Nanobody substitutions against a YlxR domain-containing protein

The target is a YlxR domain-containing protein with this sequence: MPKQRKIPLRKCIACQESTEKKGLFRIVRSPEGEVFLDLTGKKNGRGAYLSKKAECIQKAKNKNLLSRHLGVTVPDHVFDEMIAYLETHPSNDQ

The starting nanobody, numbered sequentially rather than by an antibody scheme, is: EVQLLESGGGEVQPGGSLRLSCAASGFTDVIGVMSWYRQAPGKQREWVSTIIPSGTTYYAESVKGRFTISRDNAKNTLYLQMSSLRAEDTAVYYCAKFNLNSGSIDFSLRQYWGQGTLVTVKP

This is the structural model for those sequences.
């Protein structure tokens, strides 16, 4: 019998791949209407997930995927923070 | 298109200080994510520091407390204030900018690079 995974998966809105939350950014629209990058996974509000990859960040920006999903304009600083995160936390290049 | 020109490199004694500058030109309305990288002889290029338009700054562990990234938006200039310099800081330092506002898909995080400025920390 296959073992059931205990780690929940989330789907990236850009590439549609499901993975562990560690591999995903969570972008949150708070109940107060603020939109921000939630690195803790614990902030209140409606969440959307993007893979931690430049391709997915660029696709989400170009196709307006986060704003459509969250129902609010996502400010540029949210995308800037995701890009900065990728520079400070490079995936294995080897 | 954005063009980047680094300056301020030179020779310095251990424990010394230098301020690097990166003049950005050719942009119209987007300041974007800007970074410093460095490459020592025979090593791969490594990330040093990043600043984003909101003013948030990020540093590699090896330079925290010694280097400060800053930006003068009126001059379109990025700075790296380096202090307590050590021999291992010897490298060519590069300024980089990422363009998120392009209409094309680009898989590179660092689309614009300067030609570099050499920092040498003498023994």
């Amino acid at each position: 019998m296959p073992k059931q995974r205990k780690i929940p998966l989330r789907k990236c809105i850009a590439c549609q791949e499901s993975t562990e939350k560690k591999g995903l950014f969570r972008i949150v629209r708070s109940p107060e209407g603020e939109v921000f990058l939630d690195l803790t996974g614990k902030k209140n509000g409606r969440g959307a997930y993007l893979s931690k990859k430049a391709e997915c960040i660029q696709k989400a920006k170009n196709k307006n995927l986060l704003s459509r999903h969250l129902g609010v304009t996502v400010p540029d600083h949210v995308f800037d923070e995701m890009i900065a995160y990728l520079e400070t936390h490079p995936s294995n290049d080897q | 298109e954005v063009q980047l020109l680094e300056s301020g490199g030179g020779e310095v004694q251990p424990g010394g200080s230098l301020r690097l500058s990166c003049a950005a030109s050719g942009f119209t309305d987007v300041i974007g994510v800007m970074s410093w990288y460095r490459q020592a002889p025979g090593k791969q290029r490594e990330w040093v520091s990043t600043i984003i338009p909101s003013g948030t700054t990020y540093y590699a562990e090896s330079v925290k407390g010694r280097f400060t990234i800053s930006r003068d938006n009126a001059k379109n200039t990025l700075y790296l204030q380096m202090s307590s310099l050590r021999a291992e800081d010897t490298a060519v330092y590069y300024c980089a900018k990422f363009n998120l506002n392009s209409g094309s898909i680009d898989f590179s995080l660092r689309q614009y690079w300067g030609q570099g400025t050499l920092v040498t920390v003498k023994p």

All structures and binding effects described here are computed predictions, and none has been measured in an experiment.

1. Would Val33Tyr, in the binder's CDR1, make binding worse or better? Far worse, according to the prediction. Val33 rests against the target's Asp80 and Ile83, whereas the tyrosine mutant cannot be placed reliably on the target. A phenol ring is probably too bulky for the space that valine fills beside this helix. The starting sequence remains the working design, from which each mutant is made and against which it is judged.

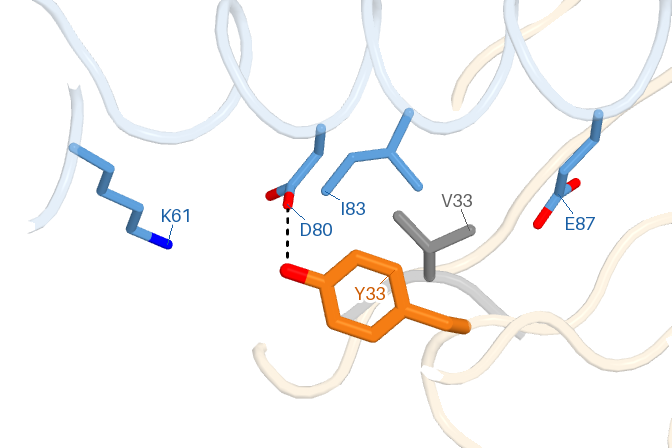
Val33Tyr, with the old side chain in gray, the new one in orange, and target residues Lys61, Asp80, Ile83 and Glu87 in blue. Dashes in these pictures mark polar contacts in a single prediction; the description keeps to bonds found in a majority of the models.

2. What effect does Phe98Gly, in CDR3, have on affinity? Predicted affinity decreases. The binder's Phe98 makes a hydrophobic contact with the target's Ile83, and with glycine there is no dependable model of the complex. Losing the ring, and perhaps loosening the base of the loop, could account for the decline.

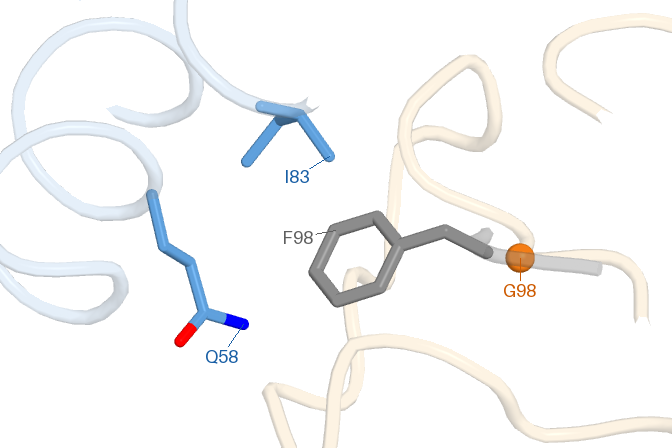
Phe98Gly beside target residues Gln58 and Ile83.

3. Is the CDR2 substitution Ile52Thr an improvement? No, it is a predicted regression. Ile52 lies against the target's Asp80, but the mutant's position on the target is uncertain. Threonine keeps the branched shape while being smaller and more polar, so it may cover this stretch of helix less well.

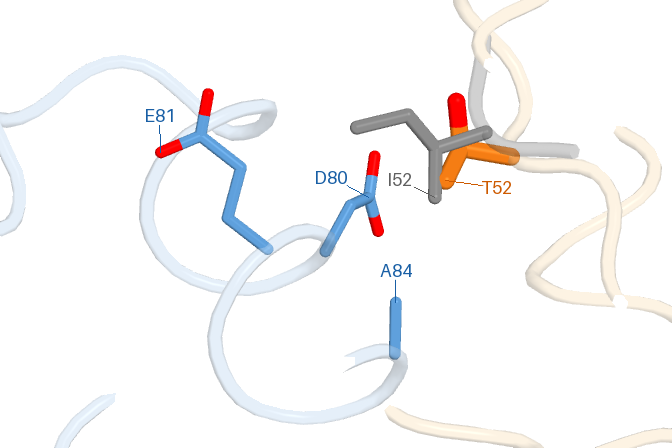
Ile52Thr with target residues Asp80, Glu81 and Ala84.

4. Would the CDR2 mutant Thr50Arg bind better or worse than the working design? It is expected to bind far worse. Thr50 forms a hydrogen bond with the target's Glu87, and no convincing complex emerges with arginine. Although a positive charge might seem a natural partner for glutamate, the binder's Ser35 and Tyr37 also bond to Glu87, probably leaving little room for so long a side chain.

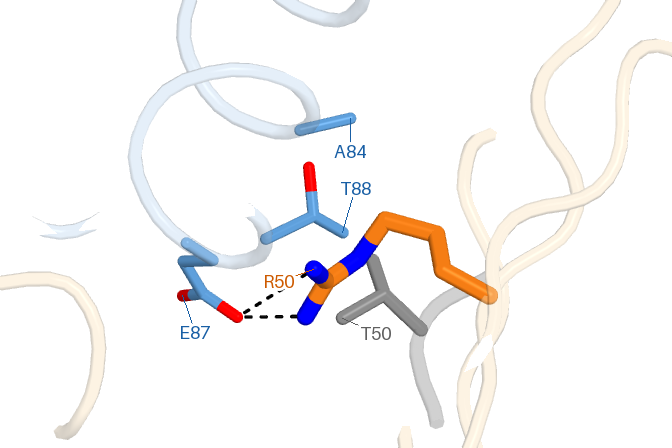
Thr50Arg with target residues Ala84, Glu87 and Thr88.

5. Would Val33Gly weaken or strengthen binding? It weakens predicted binding. Glycine removes the side chain that meets the target's Asp80 and Ile83, and the mutant has no well-defined placement. Bulk is evidently not the only concern here, since the position also seems to need some nonpolar surface.

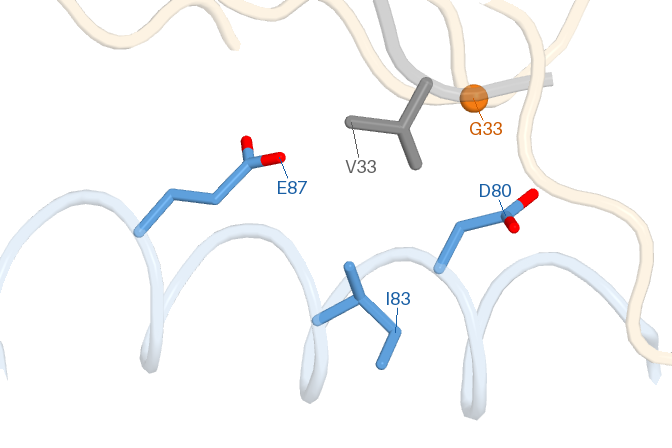
Val33Gly near target residues Asp80, Ile83 and Glu87.

6. How does Val33Ala affect affinity? Computed affinity falls. The model of this complex is too uncertain to show new contacts, but alanine's single methyl group probably cannot reach the target's Asp80 and Ile83 as valine's branched side chain does.

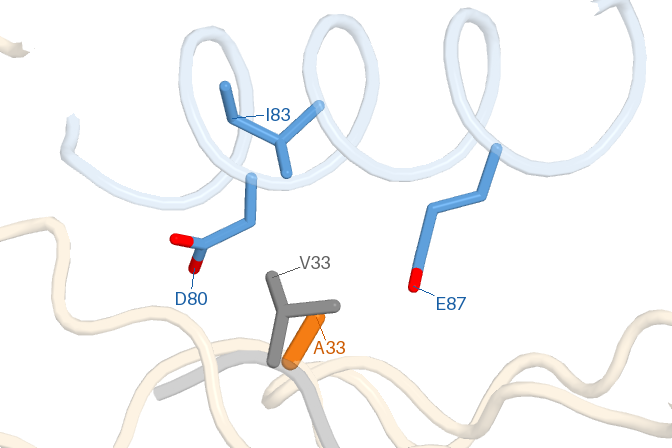
Val33Ala laid onto the working design's pose, with target residues Asp80, Ile83 and Glu87.

7. Does Val33Leu improve binding? No, predicted binding is about the same. Leucine keeps the hydrophobic contact with the target's Ile83 and gives up the one with Asp80. This suggests that a medium-sized aliphatic group against Ile83 is what counts at this position. The working design keeps valine.

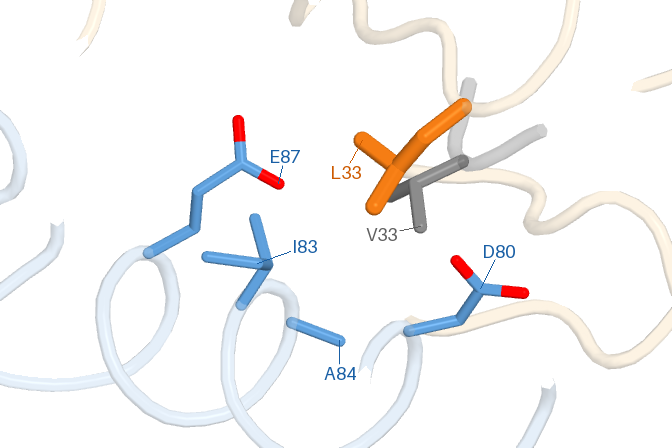
Val33Leu with target residues Asp80, Ile83, Ala84 and Glu87.

8. Would the CDR2 mutant Tyr58Asn bind better or worse than the working design? Much worse, in the prediction. Tyr58 lies across the target's Ala84 and Thr88, one helical turn apart, and the mutant has no trustworthy pose. A short, polar amide is probably a poor replacement for a broad ring over these small side chains.

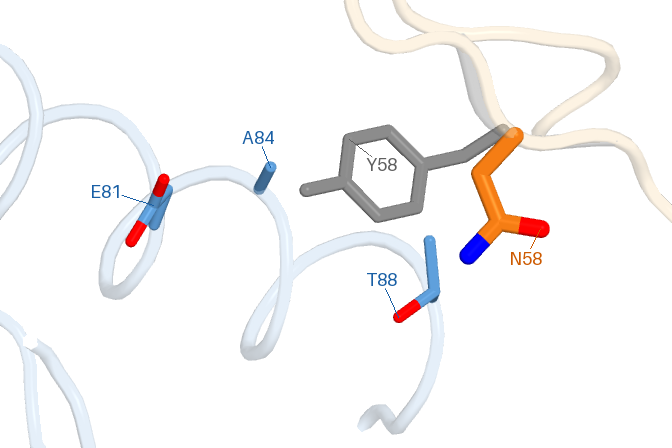
Tyr58Asn laid onto the working design's pose, with target residues Glu81, Ala84 and Thr88.

9. Would Ser35Pro, at the end of CDR1, make the binder worse or better? Predicted binding becomes far worse. Ser35 hydrogen-bonds to the target's Glu87, while the proline mutant cannot be positioned with any assurance. Proline has no hydroxyl to offer and may also distort the strand, so either lost bonding or altered structure could be responsible.

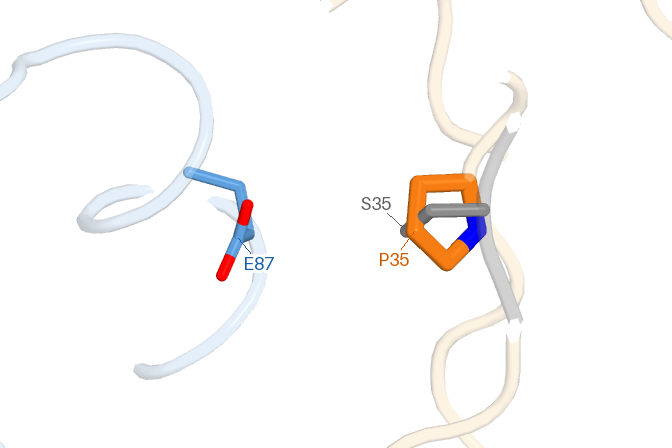
Ser35Pro beside target residue Glu87.

10. What does Pro53Ser, in CDR2, do to affinity? Predicted affinity increases. Proline merely leans on the target's Asp80, whereas serine hydrogen-bonds to it through both backbone and side chain. Serine has a backbone NH and a hydroxyl that proline lacks, and both suit a carboxylate. The pose also shifts: the binder's Phe107 gains contact with the target's Leu86 and Glu87, and its Arg110 replaces its Leu109 against the target's Ala54. The benefit may therefore extend beyond the new bonds. Pro53Ser joins the working design.

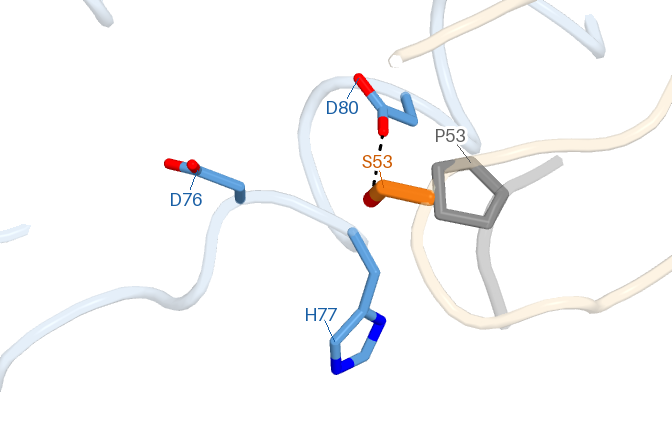
Pro53Ser with target residues Asp76, His77 and Asp80.

11. Is Val33Trp an improvement on this new working design? No, it is a large predicted regression. The binder adopts a different pose, with tryptophan against the target's Glu81, Ala84, Tyr85 and His89 instead of Asp80 and Ile83. As with tyrosine, the ring appears too large for the original site, and contacts made elsewhere do not compensate.

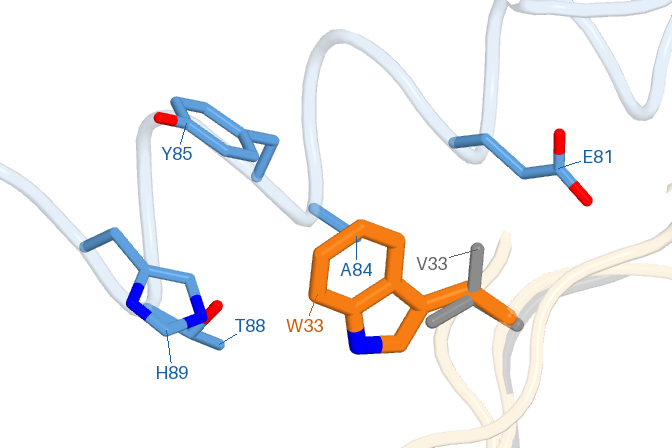
Val33Trp with the previous binder laid onto the new pose, near target residues Glu81, Ala84, Tyr85 and His89.

12. Would Phe98Ala bind better or worse than the working design? It is predicted to bind worse. Alanine only grazes the target's Ile83. Elsewhere in CDR3, Leu100 loses its backbone hydrogen bond to the target's Gln58 and Phe107 leaves the target's Leu86 and Glu87, although Ser102 gains a backbone bond to the target's Asn62. Together with the glycine mutant, this suggests that the ring both covers Ile83 and supports the loop.

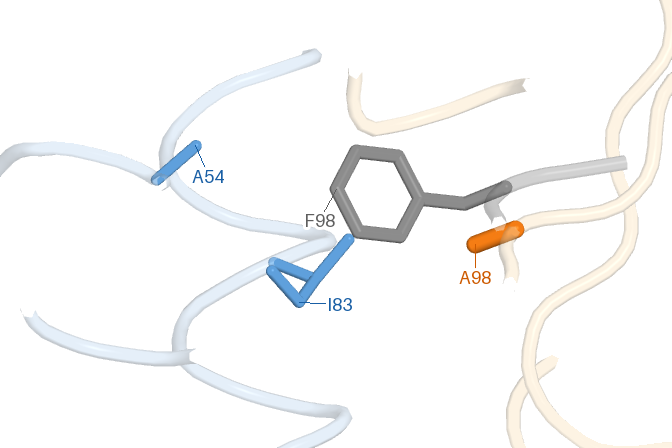
Phe98Ala with target residues Ala54 and Ile83.

13. Would Leu100Val, in CDR3, hurt or help binding? It is expected to hurt. Valine still touches the target's Lys61, but the backbone hydrogen bond to Gln58 disappears. The binder's Phe107 also parts from the target's Leu86 and Glu87, as does its Arg110 from Ala54. A shorter side chain that branches next to the backbone may change how the whole loop sits.

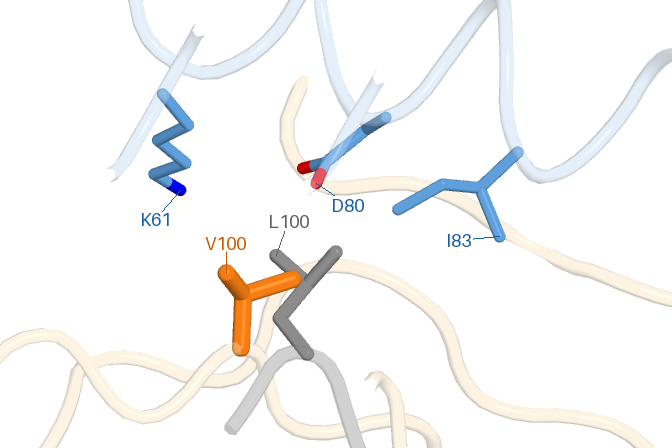
Leu100Val with target residues Lys61, Asp80 and Ile83.

14. What is the effect of Thr50Arg now that the binder carries Ser53? Predicted affinity drops sharply. Threonine still bonds to the target's Glu87 in the working design, and arginine again gives no credible arrangement of the complex. The shifted pose seems no better able to house a long side chain here.

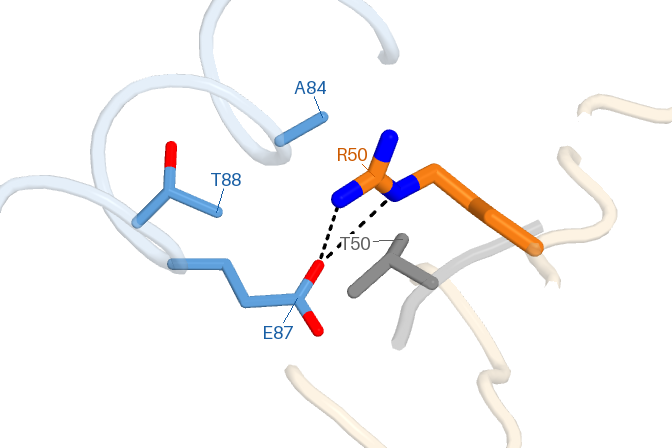
Thr50Arg near target residues Ala84, Glu87 and Thr88.

15. Does Phe107Tyr, in CDR3, improve binding? No, modelled binding is neither better nor worse. Phenylalanine touches the target's Ala54, Ile83, Leu86 and Glu87, while tyrosine makes no consistent contact. The binder's Leu100 and Arg110 lose their hydrogen bonds to the target's Gln58, and Leu100 picks up the target's Phe79. The contacts do not explain why these losses cost so little. Phe107 stays.

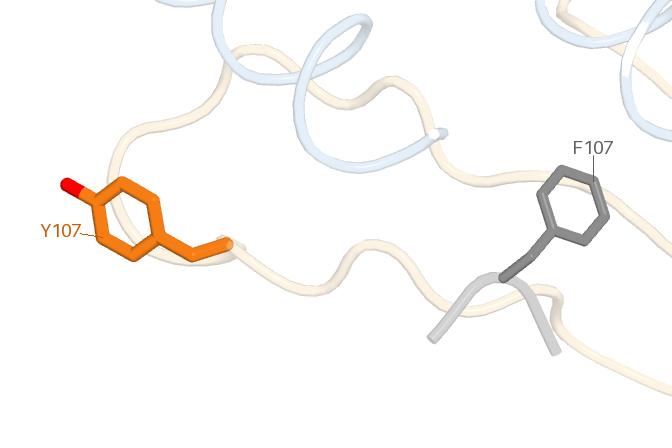
Phe107Tyr with the previous binder laid onto the new pose and no target residue close enough to draw.

16. Would Ile52Thr, with Ser53 beside it, bind better or worse than the working design? Far worse, by prediction. Isoleucine now sits against the target's Asp80 and Glu81, whereas threonine only brushes these and Ala84. The pose shifts, bringing the binder's Tyr37 against the target's Glu87, but Leu100 loses its bond to Gln58, Phe107 its contact with Glu87, and Arg110 its contact with Ala54. Isoleucine's bulk may help seat the entire binder.

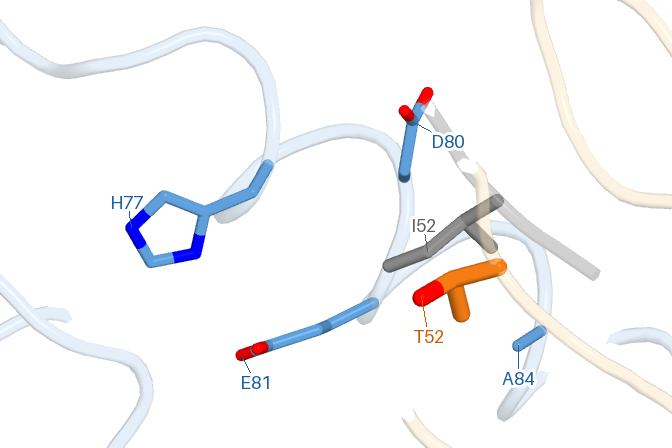
Ile52Thr with target residues His77, Asp80, Glu81 and Ala84.

17. Would Ile52Asn make binding worse or better? It makes predicted binding much worse, and the mutant's placement is unresolved. Threonine and asparagine together suggest that this position needs a nonpolar side chain even though its partners, the target's Asp80 and Glu81, are acidic. Charged residues also have carbon atoms to pack against.

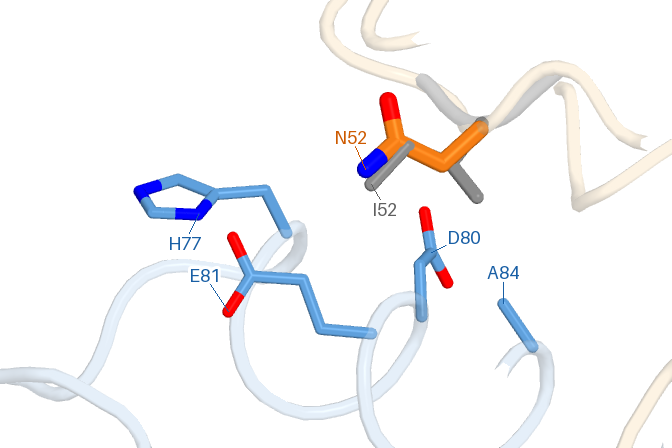
Ile52Asn laid onto the working design's pose, with target residues His77, Asp80, Glu81 and Ala84.

18. How does Asn101Gln, in CDR3, affect affinity? It has no discernible predicted effect. Asparagine skims the target's Gln58, and the longer glutamine adds only glancing contact with Lys61 and Asn62. The binder's Phe107 trades the target's Ile83, Leu86 and Glu87 for Asn62, while its Phe98 meets Glu87 and its Leu109 meets Ala54. These exchanges may roughly cancel. Asn101 is retained.

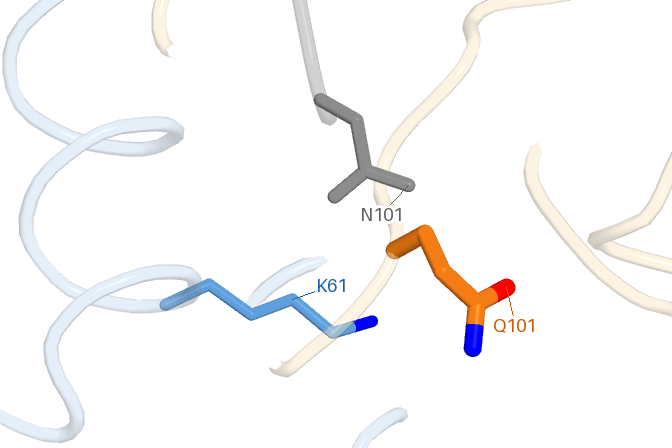
Asn101Gln with the previous binder laid onto the new pose, beside target residue Lys61.

19. Is Gln111Tyr, in CDR3, an improvement? Yes, it is predicted to improve binding. Both side chains hydrogen-bond to the target's Glu87, so the presence of that bond does not explain the gain. The binder's Tyr37 now also presses against Glu87, while its Phe107 loses contact with Ile83. The more rigid tyrosine may help enclose the glutamate. Gln111Tyr joins the working design.

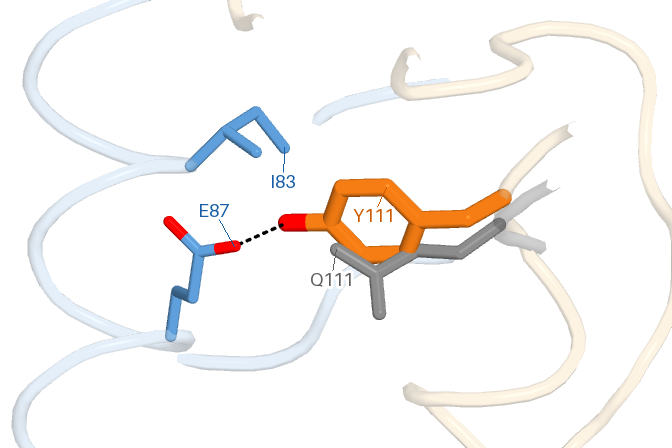
Gln111Tyr with target residues Ile83 and Glu87.

The best design overall is Pro53Ser+Gln111Tyr, which is predicted to bind far better than the starting nanobody, with moderate confidence in the modelled interface.

Its sequence is: EVQLLESGGGEVQPGGSLRLSCAASGFTDVIGVMSWYRQAPGKQREWVSTIISSGTTYYAESVKGRFTISRDNAKNTLYLQMSSLRAEDTAVYYCAKFNLNSGSIDFSLRYYWGQGTLVTVKP

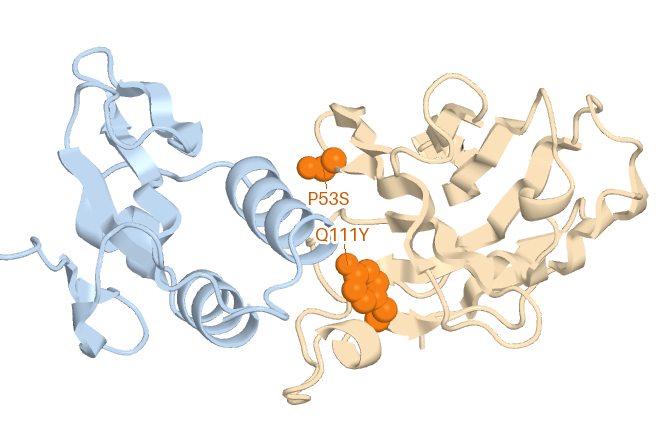
The whole final complex, with the target in pale blue, the binder in pale orange, and the side chains of Pro53Ser+Gln111Tyr as orange spheres.

The predictions favor a binder that covers the target helix running from His77 to Thr88 and surrounds Glu87 with hydroxyl groups, here from the binder's Ser35, Tyr37, Thr50 and Tyr111. At the target's Asp80, they favor a serine at binder position 53 that bonds through both backbone and side chain.

Around these polar anchors, the favored binder residues are valine or leucine at 33 and phenylalanine at 98 against the target's Ile83, isoleucine at 52 against Asp80 and Glu81, and tyrosine at 58 over Ala84. Leucine is preferred to valine at binder position 100, beside the target's Gln58 and Lys61. The binder's framework residues Tyr37 and Trp47 also contact the target, though neither is varied here. Conservative substitutions at binder positions 101 and 107 make little predicted difference.

In the binder, the predictions argue against aromatic or very small residues at 33, proline at 35, arginine at 50, small polar residues at 52, and removal of the rings at 58 and 98. On this acidic helix, they favor closely fitting side chains and neutral hydrogen-bond donors.